Tuning a nanobody against a small heat shock protein domain

The surface covered by this nanobody was made mostly of β-strands, with short stretches of loop beside them. It offered exposed backbone, hydrophobic side chains and a few charges, and it belonged to an SHSP domain-containing protein from the PVC group of bacteria.

The target sequence was: MSEEKFLVPVAVLSEKPDAYELKVELPGIGKDEAELHVEGKTLTLKTHSKYQNPAGFRPVATEFERANYAMSADLPELADLTTLSAKLANGILTVEVKKRPETQAKKIDIQ

The starting nanobody was: QVQLQESGGGLVQAGGSLRLSCAASGSTISTYDMGWYRQAPGKEREFVATISSGGFTLYADSVKGRFTISRDNAKNTVYLQMNSLKPEDTAVYYCAVSRGLRTTPTGPDAYWGQGTQVTVSS

All structures here were computed, so every effect on binding is a prediction and none is a measurement. Residues are numbered sequentially along each chain, without an antibody numbering scheme. Each step made one mutation in the parent, meaning the best design up to that point.

The first step was L101K, in the nanobody's CDR3. The leucine lay against target L13, and their backbones shared a hydrogen bond. The variant was expected to be a weaker binder. It could not be placed reliably on the target, but a charged lysine was probably a poor partner for a hydrophobic leucine.

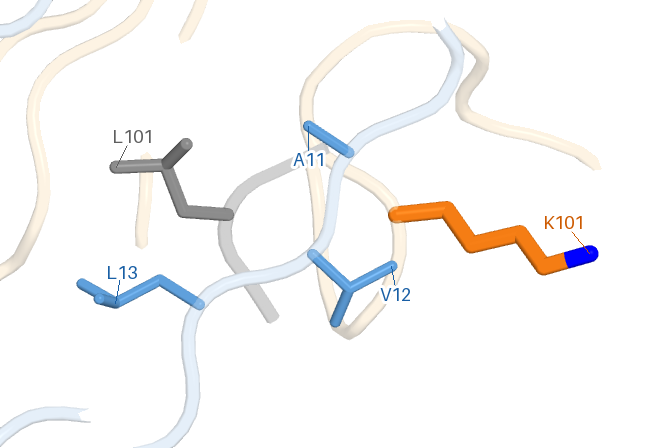
L101K laid onto the parent's pose, with the old side chain in gray, the new one in orange, and target A11, V12 and L13 in blue. Dashes in these pictures mark polar contacts in a single prediction; the text goes by what most predictions agree on, which may be fewer bonds.

Further along CDR3, T104S removed a methyl group from a threonine that rested on target V10. Predicted binding stayed about the same, and the parent was kept. The serine made no lasting contact, which suggested that touching V10 was worth little.

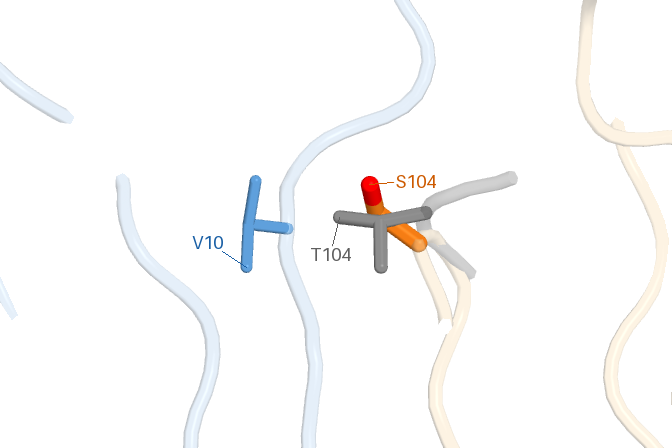
T104S beside target V10.

In CDR2, Y59V replaced a tyrosine whose backbone was hydrogen-bonded to that of target S72. This design was expected to bind about as well as the parent, which stayed. Valine preserved the bond, and binder K64 gained a hydrogen bond to target T44. The position seemed to work mainly through its backbone.

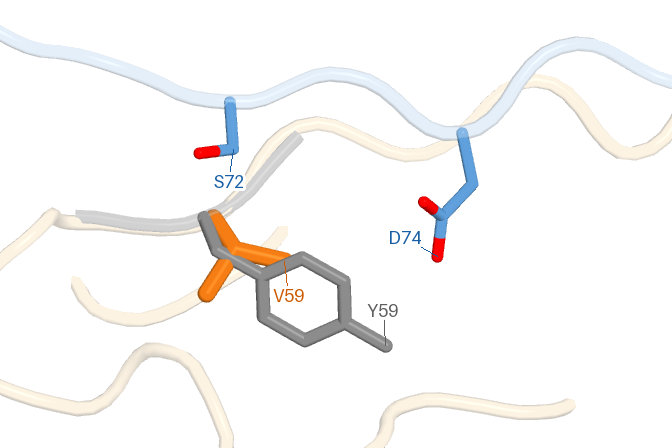
Y59V with target S72 and D74.

Next came T103N. This CDR3 threonine sat against target V8, hydrogen-bonded to the backbone of P9 and A11, and also paired its own backbone with A11. A much weaker binder was expected, and no dependable pose emerged. Asparagine is polar too, but its longer, flat amide probably could not reproduce the geometry of the threonine hydroxyl.

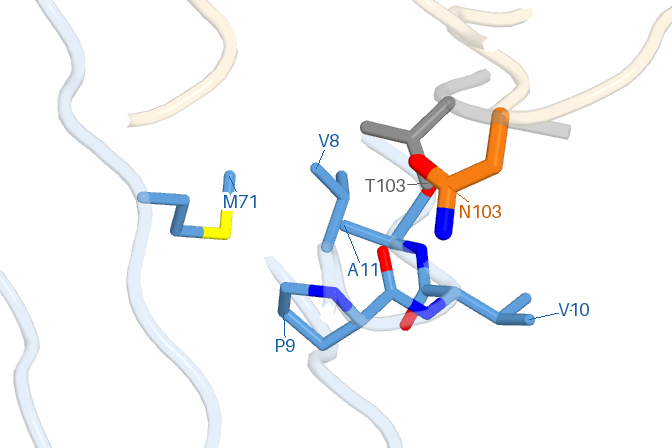
T103N laid onto the parent's pose, near target V8, P9, V10, A11 and M71.

G54K put a lysine in place of a CDR2 glycine that only grazed target E15 and P76. The result was expected to be a weaker binder. The lysine brushed E15 without forming a salt bridge, so it may have brought the cost of a long, flexible chain with nothing in return.

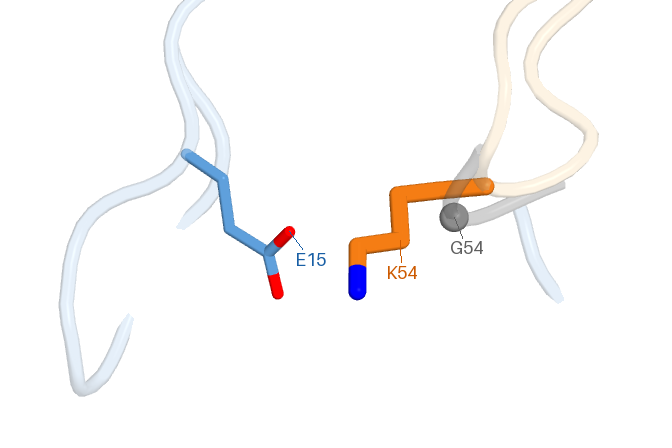
G54K beside target E15.

T57P changed a CDR2 threonine that shared a backbone hydrogen bond with target D74. The prediction was for a far weaker binder, with no trustworthy placement on the target. Proline lacks the backbone amide hydrogen and fits poorly into paired strands, so it likely disrupted the way CDR2 lay along the target.

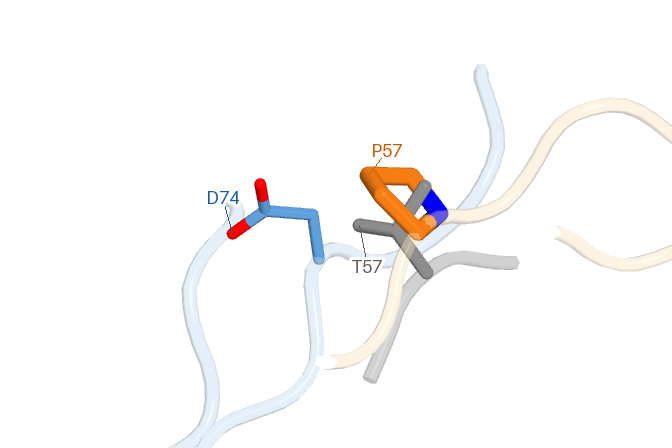
T57P laid onto the parent's pose, next to target D74.

With G55L, a leucine replaced a CDR2 glycine that lightly touched target D74 and P76. This variant was expected to be a stronger binder, and it became the parent. The leucine itself still only skimmed those residues, but binder L58 now reached target L22. The loop may have settled differently, although the leucine's own contacts did not explain the gain.

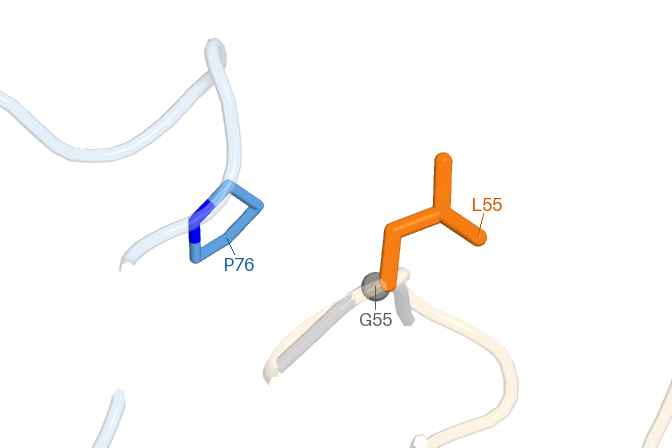
G55L beside target P76.

S53Y placed a large ring on a CDR2 position that had no regular contact with the target. The design was expected to be neither stronger nor weaker as a binder, and the mutation was left behind. The tyrosine leaned on target E15, but a ring against a charged side chain apparently added little.

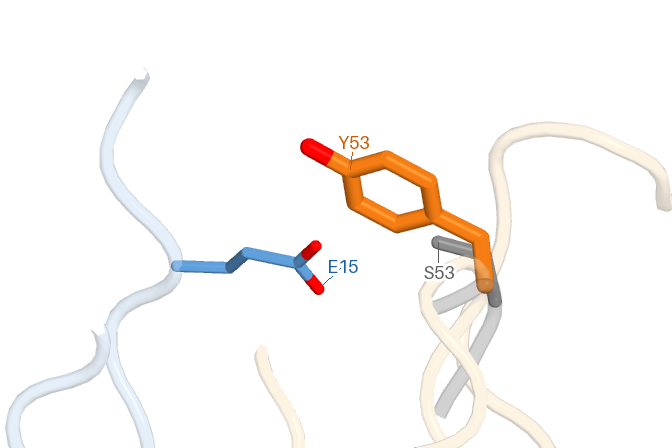
S53Y with target E15.

The next step was F56I. The CDR2 phenylalanine nestled among target L13, Y20, A73, L75 and P76, a largely hydrophobic patch. The variant was expected to be a much weaker binder. Isoleucine held L13, Y20 and P76 but lost A73 and L75, and binder L58 came away from target L22. Binder T57 gained a hydrogen bond to target D74, which seemingly could not make up for a less well filled patch.

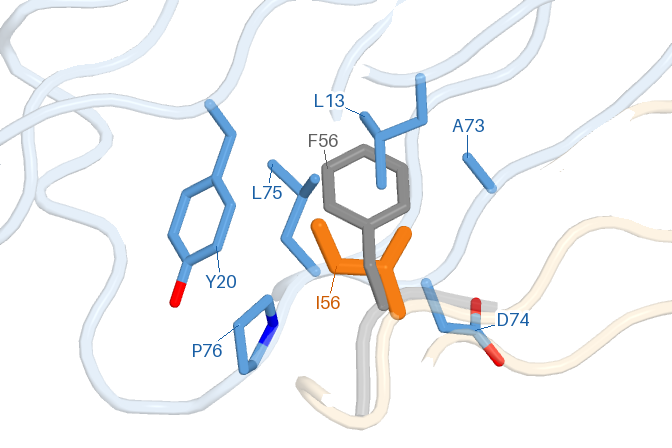
F56I among target L13, Y20, A73, L75 and P76.

G54S returned to the binder's glycine 54, now in glancing contact with target E15, Y20 and P76. A stronger binder was expected, and the mutation joined G55L in the parent. The serine formed a hydrogen bond to E15, while binder F56 stopped pressing on target A73. A short hydroxyl side chain probably met the glutamate at a distance that had not suited lysine.

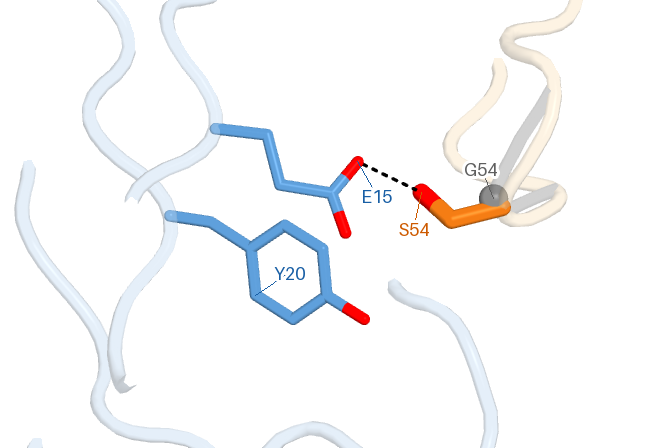
G54S near target E15 and Y20.

T103I then replaced the threonine that touched target V8 and bonded to the backbone of P9 and A11. This design was expected to be a far weaker binder, and its position on the target was uncertain. Isoleucine is branched like threonine but is larger and has no hydroxyl, so lost hydrogen bonds and crowding were both plausible causes.

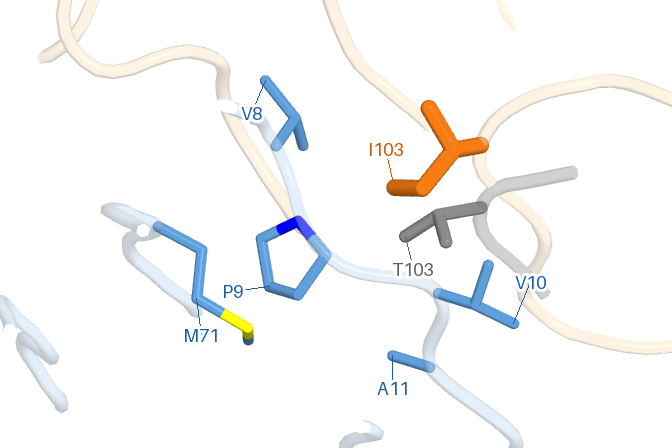
T103I with target V8, P9, V10, A11 and M71.

F56S exchanged the ring lying on target L13, Y20, L75 and P76 for a small polar group. The expectation was a much weaker binder. Serine made only faint contact with L13, Y20, D74 and P76, and binder L58 again lost target L22. Much of the hydrophobic patch was presumably left uncovered.

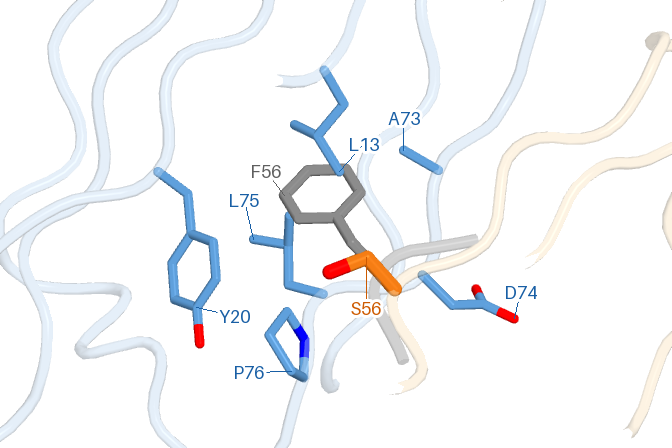
F56S among target L13, Y20, D74, L75 and P76.

T57P came up again, now in the parent carrying G55L and G54S, where the threonine still paired with the backbone of target D74. Here too it was expected to give a far weaker binder. No reliable pose was found, consistent with a backbone problem that the neighboring mutations could not relieve.

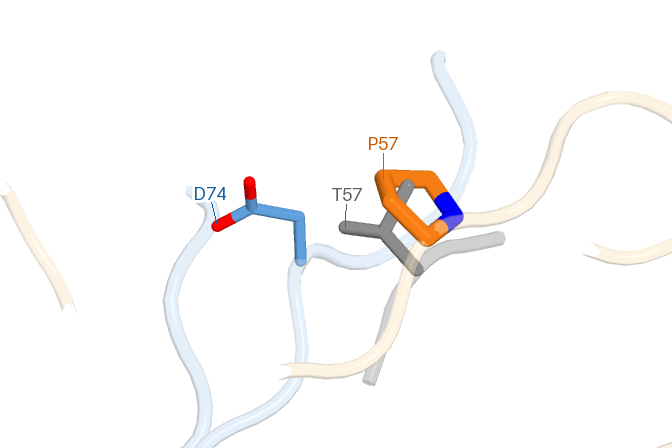
T57P beside target D74.

S98V altered a CDR3 serine that made no persistent contact with the target. The variant was expected to be a much weaker binder. Valine made none either, so the contacts offered no explanation. One possibility was that this residue, at the base of CDR3, helped set the shape of the loop.

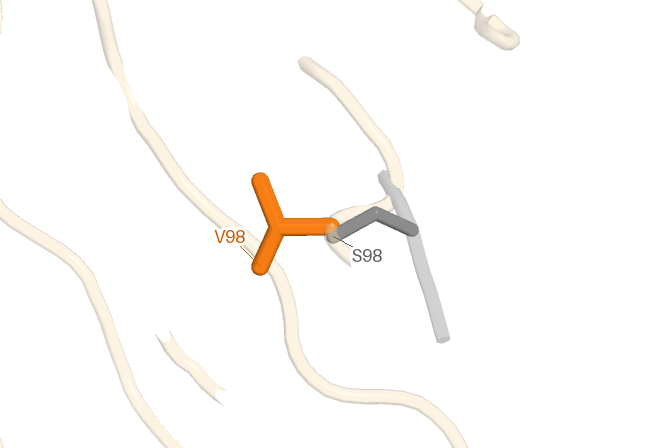
S98V, with no target residue close enough to be drawn.

T57I swapped the threonine paired with target D74 for another β-branched residue. This one was expected to be a stronger binder, and it was carried forward alongside G55L and G54S. The backbone hydrogen bond remained, although binder K64 lost its salt bridge to D74. The contacts did not account for the improvement, but isoleucine favors an extended backbone and, unlike proline, keeps its amide hydrogen, so it may have steadied the pairing.

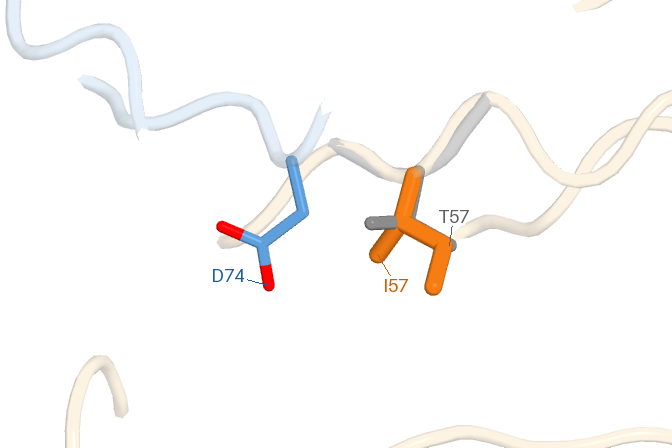
T57I next to target D74.

T103V replaced a hydroxyl with a methyl in the threonine that met target V8 and the backbone of P9 and A11. A far weaker binder was predicted. Valine fitted against V8, P9 and A11 and kept the backbone pairing with A11, and binder F56 picked up target L22, but the side-chain hydrogen bonds were gone. Because valine has almost the same shape as threonine, this was the clearest sign that the hydroxyl itself mattered.

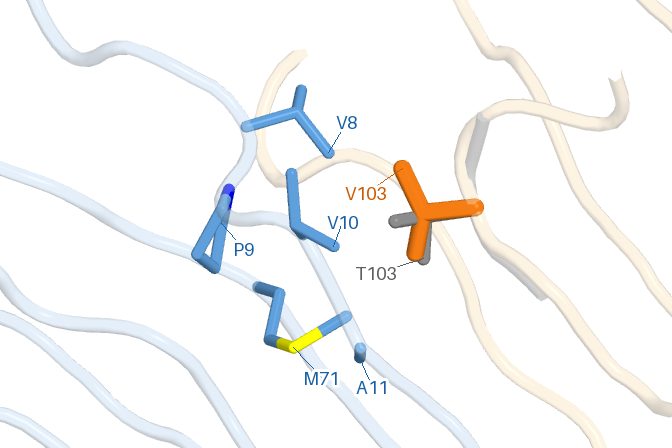
T103V with target V8, P9, V10, A11 and M71.

S54D introduced a negative charge at the serine that was hydrogen-bonded to target E15. Binding was expected to be essentially unchanged, so serine stayed. The aspartate sat close to the like charge of E15, but it touched and hydrogen-bonded to target Y20, and binder K64 regained its salt bridge with target D74. The gains and the repulsion may have roughly canceled.

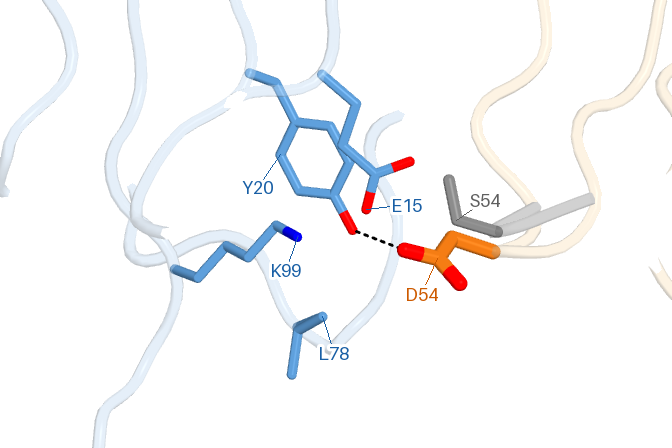
S54D near target E15, Y20, L78 and K99.

F56L put leucine where the phenylalanine covered target L13, Y20, L75 and P76. It was expected to make a much weaker binder. Leucine reached all of these except L75. Binder L58 traded target L22 for L13, and the salt bridge from binder K64 to target D74 returned. Hydrophobicity alone did not seem to be enough at this position.

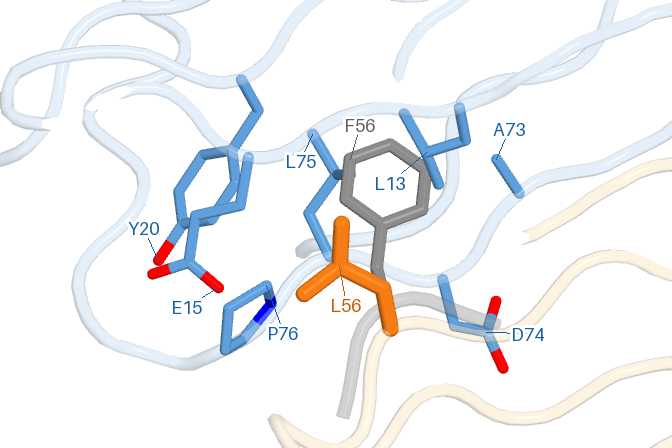
F56L among target L13, Y20, A73, L75 and P76.

F56I was then tried in the current parent, with the ring still on target L13, Y20, L75 and P76. Once more, a far weaker binder was expected. Isoleucine missed L75, this time with no changes elsewhere. Every replacement of F56 had lost that contact, which suggested that the patch needed the reach and breadth of the ring.

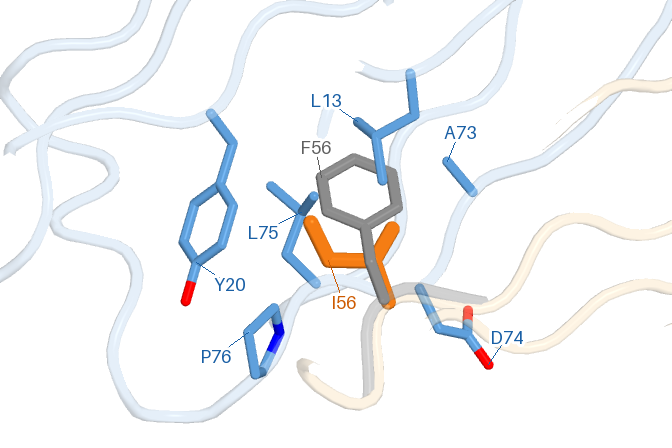
F56I with target L13, Y20, A73, L75 and P76.

The best design overall carried G54S, G55L and T57I, all in CDR2. It was expected to be a much stronger binder than the starting nanobody, and its interface was modeled with confidence.

Its sequence was: QVQLQESGGGLVQAGGSLRLSCAASGSTISTYDMGWYRQAPGKEREFVATISSSLFILYADSVKGRFTISRDNAKNTVYLQMNSLKPEDTAVYYCAVSRGLRTTPTGPDAYWGQGTQVTVSS

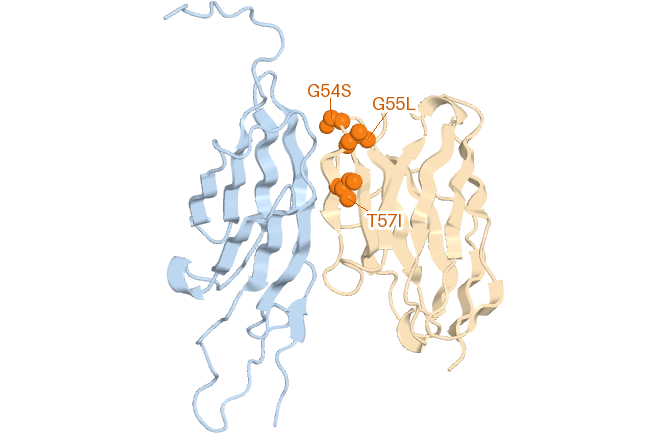
The whole final complex, with the target in pale blue, the binder in pale orange, and the side chains changed by G54S, G55L and T57I as orange spheres.

Taken together, the predictions favored a binder with two anchors. One was the aromatic ring of F56, spread over target L13, Y20, L75 and P76. The other was T103, with its hydroxyl bonded to the target backbone at P9 and A11. Around them, they favored backbone pairing from binder positions 57, 59 and 101 to target D74, S72 and L13, with isoleucine preferred at 57 and leucine over lysine at 101. They also favored leucine over glycine at 55, and a short hydrogen-bonding side chain at 54.

Binder positions 53, 59 and 104 tolerated the one substitution tried at each, and the K64 salt bridge appeared dispensable. What the predictions argued against was a smaller, nonaromatic residue at 56, loss of the hydroxyl at 103, proline at 57, lysine at 54 or 101, and valine at 98.